# Reading the contacts between a minibinder and a toxin

The binder covers a patch of an Enterobacterales toxin made from a helical face, the strand beside it and nearby loops. Hydrophobic side chains fill the middle, and polar and charged ones line the rim. All structures and binding effects described here are computed rather than measured.

Target: MYKLSGKAVEDFRGIYDYTLGKFGEEQADRYTDSLGIFLDTLSQMPEIGQDYDAIPEVKKIAFRFHTVYYVIRVDDILIARILHQLMEPRRHW

Starting design, 66 residues: NEEESEGSPEQRRLARMLEMIAEVAWVAKKEGLSFDEALDKFAGDPRVRPFIGDPEFRRAVRVLLR

In silico complex, binder last:
């Protein structure tokens, strides 16, 4: 099971809106639906992510053009941010 | 330990596998494919082929498609 932080909810919505405007509804639906499936699957094996050196206990993992930043909790994972791979993560935290 | 930002070879493989699970499951749900039909559709896809025989990949897709 995964949960989105408030900022990650905004990130997810922004990904949909950007993709919708740039590539249309089919691509926006495909990308964000696939991302949701990815996050659900990740929650079942969260240890596979790489440690994010800038913030203790945060892990990161790539999904296509984005990097997912998350924290492992007792009963779930918390998705902290979902940022485009070309963005400087420290500027957007 | 300069390579931690990219992850170990195994970590990169697992991330790729999760991406392909999501791709296969998404396409199968959209097209109404069974588990076997989904695997047949992707059998020749070079992105999926490294994982199509992997028990964890197959189990994850099967669960997602029921």
């Amino acid at each position: 099971m995964y949960k989105l932080s408030g900022k990650a909810v905004e990130d997810f919505r922004g990904i949909y809106d950007y993709t919708l405007g740039k590539f249309g509804e089919e691509q926006a639906d495909r990308y964000t639906d696939s991302l949701g499936i990815f996050l659900d699957t990740l929650s079942q094996m969260p240890e596979i992510g790489q440690d994010y050196d800038a913030i203790p206990e945060v892990k990161k993992i790539a999904f296509r053009f984005h990097t997912v930043y998350y924290v492992i909790r007792v009963d779930d994972i918390l998705i902290a941010r979902i940022l485009h791979q070309l963005m400087e993560p420290r500027r957007h935290w | 330990n300069e390579e931690e930002s990219e992850g170990s070879p195994e970590q990169r493989r697992l991330a790729r596998m999760l991406e392909m699970i999501a791709e296969v499951a998404w396409v199968a749900k959209k097209e109404g494919l069974s588990f076997d039909e989904a695997l047949d559709k992707f059998a020749g896809d070079p992105r999926v082929r490294p994982f199509i025989g992997d028990p964890e990949f197959r189990r994850a897709v099967r669960v997602l498609l029921r």

Each step makes one edit to the incumbent, the best binder so far.

## The middle of helix 2

Problem: Consider A22Y. Binder A22 rests against target S34, I37 and F38. Does the edit raise, lower or preserve predicted binding?

Solution: It lowers it sharply. No reliable bound arrangement emerges, probably because a tyrosine ring cannot fit where a methyl group meets the target helix.

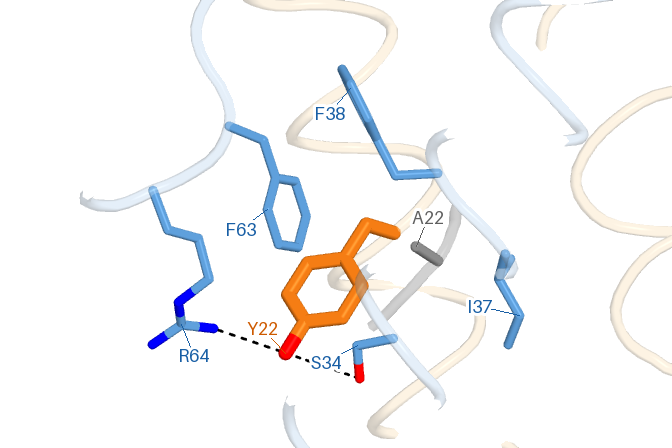
A22Y beside target S34, I37 and F38, with the old side chain gray, the new one orange and target residues blue. Dashes in these pictures mark polar contacts in a single prediction; the text goes by what most predictions agree on, which may be fewer bonds.

Problem: Binder A15 touches target I61, on the strand. Claim: the A15W variant and the incumbent bind about equally. True or false?

Solution: False; predicted binding is far worse, and the variant finds no convincing placement. The bulky indole likely holds helix 2 away from the strand.

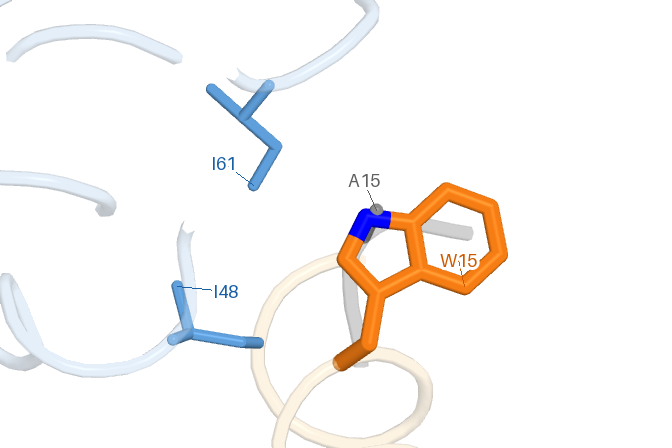
A15W with target I48 and I61.

Problem: Binder L18 nestles among target F38, T41, L42, M45 and I48. Does L18R compromise recognition?

Solution: Yes, predicted recognition suffers badly, leaving no dependable model of the complex. Burying a charge in this largely hydrophobic pocket would cost water contacts with no acidic partner to compensate.

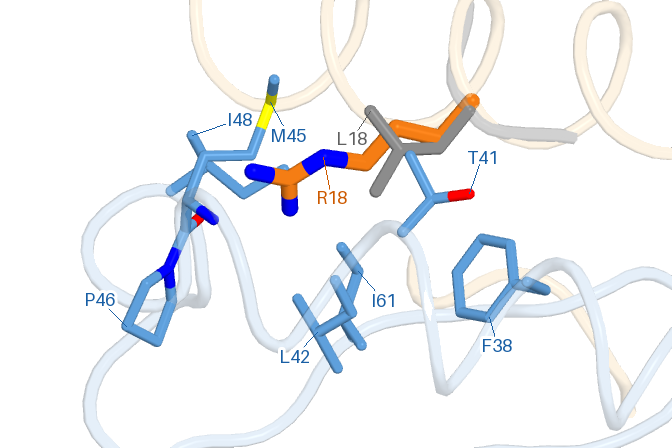
L18R, laid onto the earlier design's pose, with target F38, T41, L42, M45 and I48.

## Helix 1 and the strand beside it

Problem: Consider E6R. Binder E6 only grazes target Q50. Does predicted binding rise, fall or hold?

Solution: It rises, and E6R joins the incumbent. The arginine also just grazes Q50, while binder L18 loses contact with target M45. These contacts do not explain the gain.

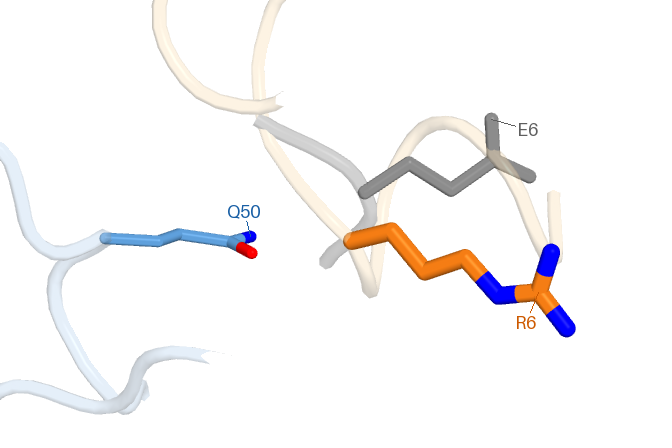
E6R near target Q50.

Problem: Binder A15 lies against target I61. Claim: A15M leaves binding about the same. True or false?

Solution: False; the variant is predicted to bind far worse and has no trustworthy placement. Flexible methionine fares like rigid tryptophan, suggesting that the gap is too shallow for a large residue.

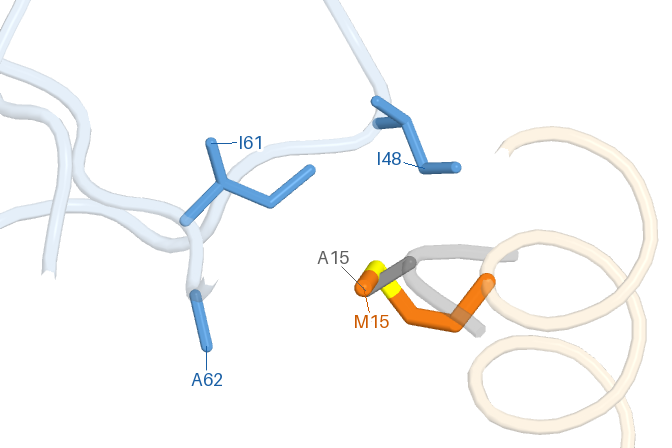
A15M with target I48, I61 and A62.

Problem: Binder S5 brushes target Q50 and K60. Does S5E compromise recognition?

Solution: No, predicted recognition improves, and S5E is kept alongside E6R. The glutamate touches the same residues just as lightly. Attraction to the positive K60 might help, but no salt bridge appears to confirm it.

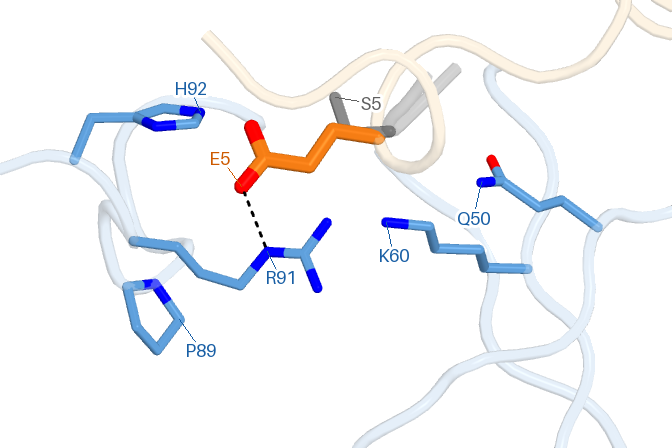
S5E with target Q50, K60, R91 and H92.

## Around the rim

Problem: Consider V63R, in helix 4. Binder V63 has no lasting contact with the target. Is predicted binding raised, lowered or preserved?

Solution: It is raised, so the incumbent now carries S5E+E6R+V63R. R63 forms a salt bridge with target D40 and lies against target Q44. Elsewhere, binder W26 gains contact with target I37, and binder Q11 loses its hydrogen bond to the backbone of target G49. The likely benefit is that a long, positive side chain reaches an acid that valine could neither reach nor pair with.

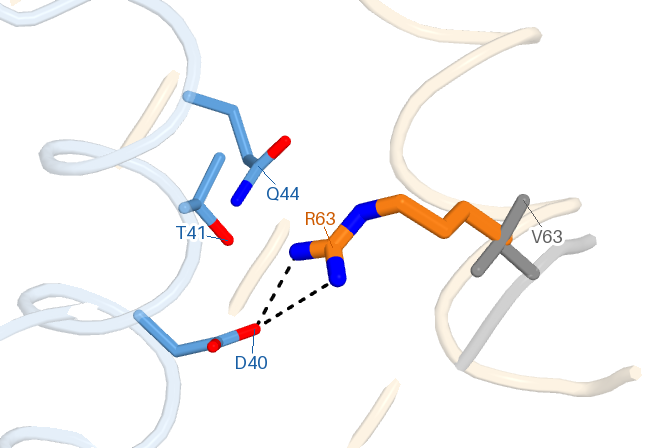
V63R with target D40, T41 and Q44.

Problem: In the incumbent, binder E3 makes a backbone hydrogen bond with target Q50. Claim: E3K binds about equally well. True or false?

Solution: True, the predictions are about equal, and the incumbent stays. K3 keeps no regular target contact, so both that bond and the negative charge appear dispensable.

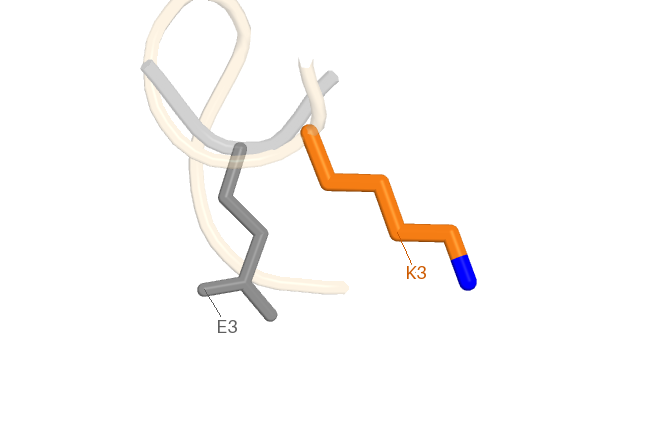
E3K, with no target residue close enough to draw.

Problem: Does E3S, at the same binder position bonded to target Q50, compromise recognition?

Solution: No, predicted recognition is essentially unaffected, and the edit is not kept. S3 makes no sustained contact, while binder Q11 regains its bond to the target G49 backbone. These changes may cancel, or both may matter little.

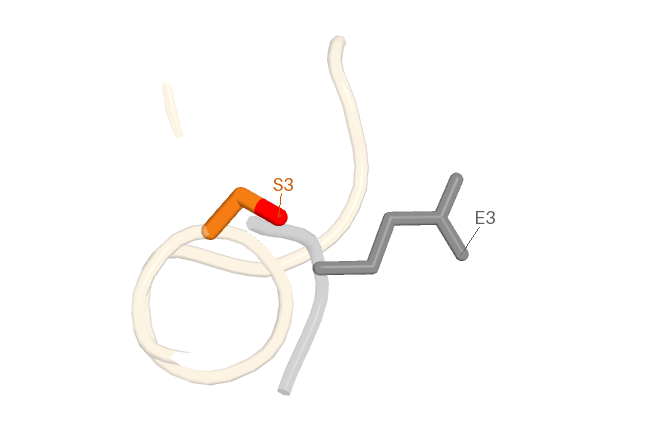
E3S, with the old binder laid onto the new pose and no target residue close enough to draw.

Problem: Consider E56D, in helix 4. Binder E56 skims target M45. Does predicted binding go up, go down or hold?

Solution: It holds, leaving the incumbent in place. D56 skims M45 too. Shortening an acid while keeping its charge probably changes little at so marginal a contact.

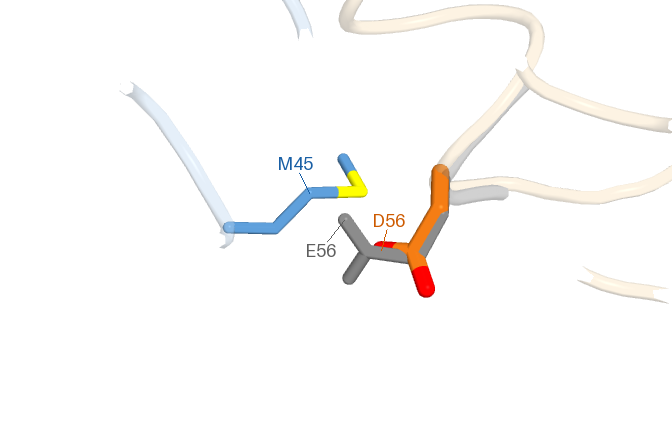
E56D near target M45.

Problem: Binder W26 lies across target R30, D33 and I37. Claim: the W26R variant and the incumbent bind about equally. True or false?

Solution: True, they are about level in the prediction, and W26 stays. R26 contacts target R30, D33 and S34 and hydrogen bonds to S34. It also brings a positive charge close to R30, whose salt bridge with binder E23 disappears. The new polar contacts plausibly offset those costs.

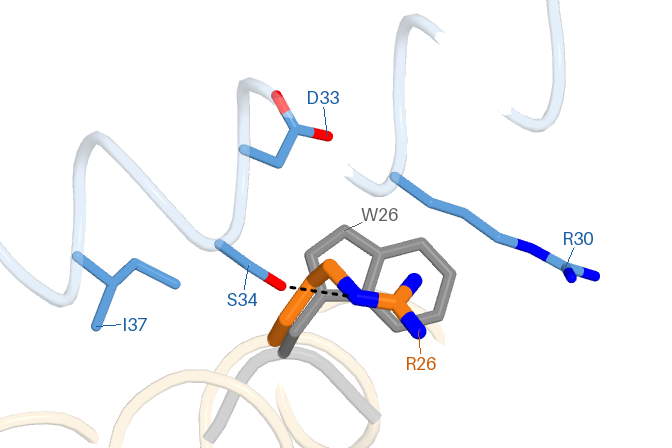
W26R with target R30, D33, S34 and I37.

Problem: Does E3W compromise recognition, given binder E3's backbone bond to target Q50?

Solution: No, predicted recognition hardly changes, and the incumbent stands. W3 finds no stable contact. This close to the chain's start, even a large ring can probably point into solvent.

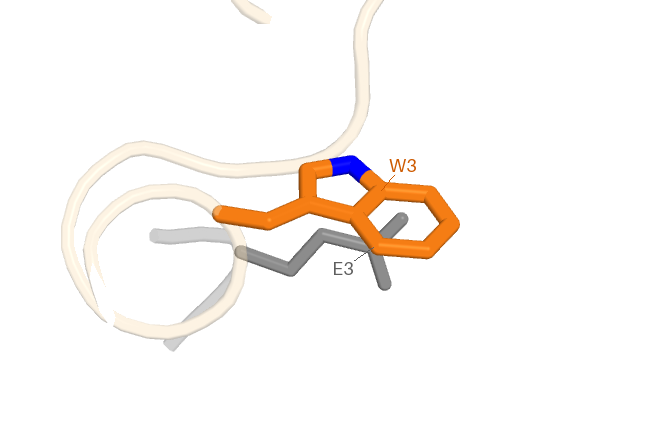
E3W, with no target residue close enough to draw.

## Helix 2 along the target's helix and arginines

Problem: Consider E23L. Binder E23 forms a salt bridge with target R30. Does the edit raise, lower or preserve predicted binding?

Solution: It lowers it greatly. L23 has no persistent target contact and cannot pair with a charge. Losing the bridge is a likely cause, though perhaps not the whole one: W26R lost it without a net penalty, while adding other contacts.

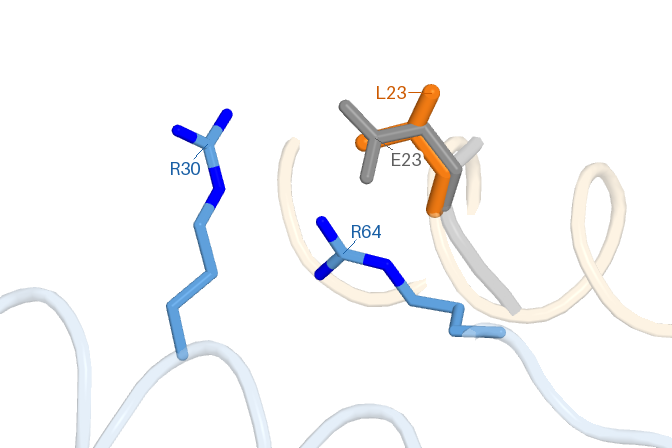
E23L with target R30 and R64.

Problem: Binder E19 rests against target R64. Claim: E19R binds about as well as the incumbent. True or false?

Solution: False; predicted binding is much worse, with no credible bound arrangement. The edit replaces an acid beside R64 with a larger, positive residue, so repulsion and crowding may both contribute.

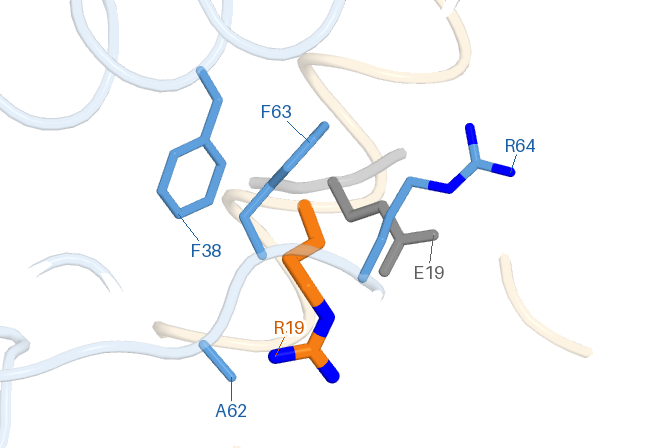
E19R with target F38, A62, F63 and R64.

Problem: Binder A22 contacts target S34, I37 and F38. Does A22M compromise recognition?

Solution: Yes, severely in the prediction, and the binder cannot be placed reliably. Methionine suits hydrophobic neighbours chemically, so, as with tyrosine, size is the probable obstacle.

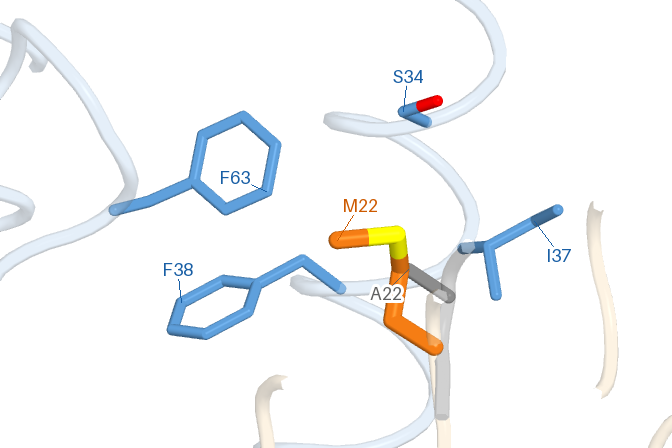
A22M with target S34, I37, F38 and F63.

Problem: Consider A22E, facing the same target residues, S34, I37 and F38. Does predicted binding rise, fall or hold?

Solution: It falls steeply, again without a well-defined complex. Burying a charge may add to the cost, but aromatic, aliphatic and acidic replacements all share one feature: they are bigger than alanine.

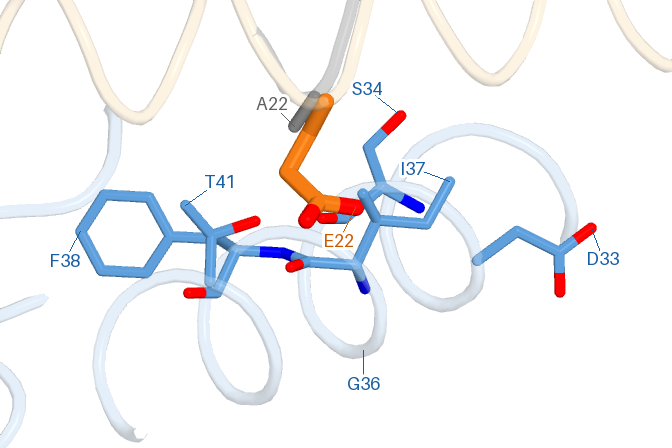
A22E, laid onto the earlier design's pose, with target S34, I37, F38 and T41.

## The loop around target Q50

Problem: Binder E3 has its backbone bond to target Q50. Claim: E3Q and the incumbent bind about equally. True or false?

Solution: True, the predictions are similar, so E3 remains. Q3 only brushes Q50. With lysine, serine and tryptophan also tolerated, side-chain identity seems unimportant here.

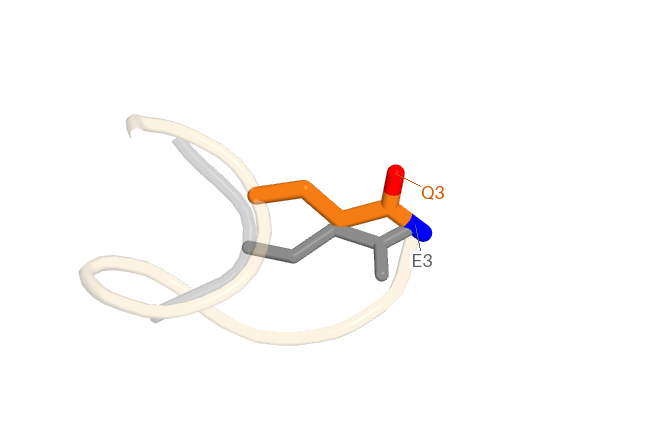
E3Q, with no target residue close enough to draw.

Problem: Binder Q11, early in helix 2, leans on target Q50. Does Q11L compromise recognition?

Solution: Yes, predicted recognition is weaker, and Q11 stays. L11 touches more of the target (G49, Q50 and I61), but binder E3 and G7 lose their backbone hydrogen bonds with Q50. Leucine may shift the binder's first residues away from this loop. Since E3's bond appeared dispensable, G7's may be the costlier loss.

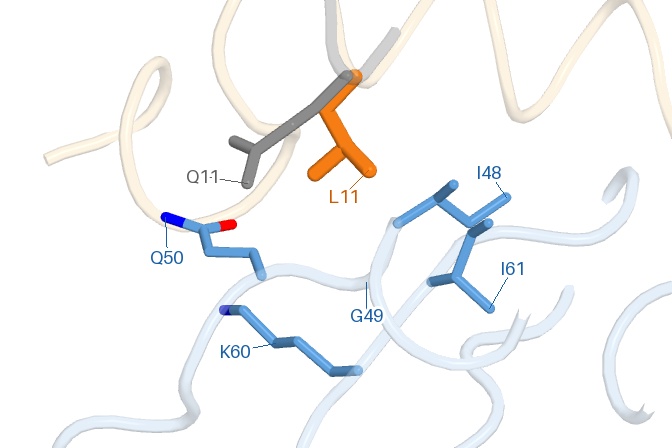
Q11L with target G49, Q50 and I61.

## The whole interface

The best design carries S5E+E6R+V63R. It is predicted to bind far better than the starting design, and its interface is modelled with confidence.

Final design: NEEEERGSPEQRRLARMLEMIAEVAWVAKKEGLSFDEALDKFAGDPRVRPFIGDPEFRRAVRRLLR

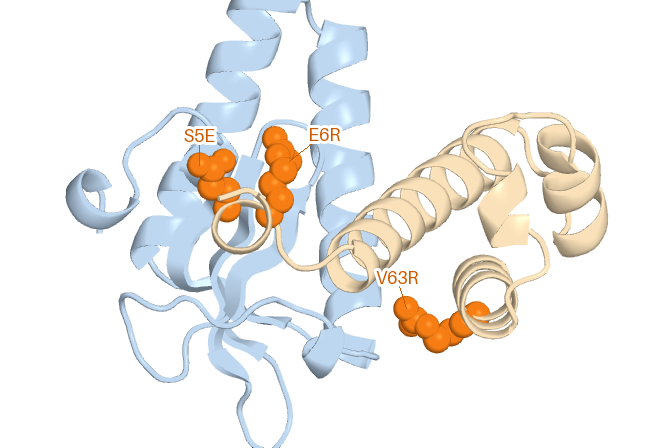
The final complex, with the target pale blue, the binder pale orange and the side chains that differ from the start as orange spheres.

The predictions favor a close-fitting helix 2. They call for a hydrophobic leucine at binder position 18, against target F38, T41, L42 and I48, flanked by small alanines at 15 (against target I61) and 22 (against target S34, I37 and F38). Binder L14, I21 and L64 add hydrophobic contacts with target I48, T41 and I37 respectively, though none was varied.

At the rim, they favor complementary charges: binder E19 beside target R64, E23 paired with target R30, and R63 paired with target D40. Near target Q50, they prefer glutamine to leucine at binder position 11, with the backbone bonds to that loop intact. Binder E5 and R6 help for reasons that remain unclear. Binder position 3 is permissive, 26 accepts tryptophan or arginine, and 56 accepts either acid.

The changes to avoid, by these predictions, are bulk at binder positions 15 and 22, a buried charge at 18, a positive residue at 19, and hydrophobic replacements that sacrifice polar contacts at 11 or 23.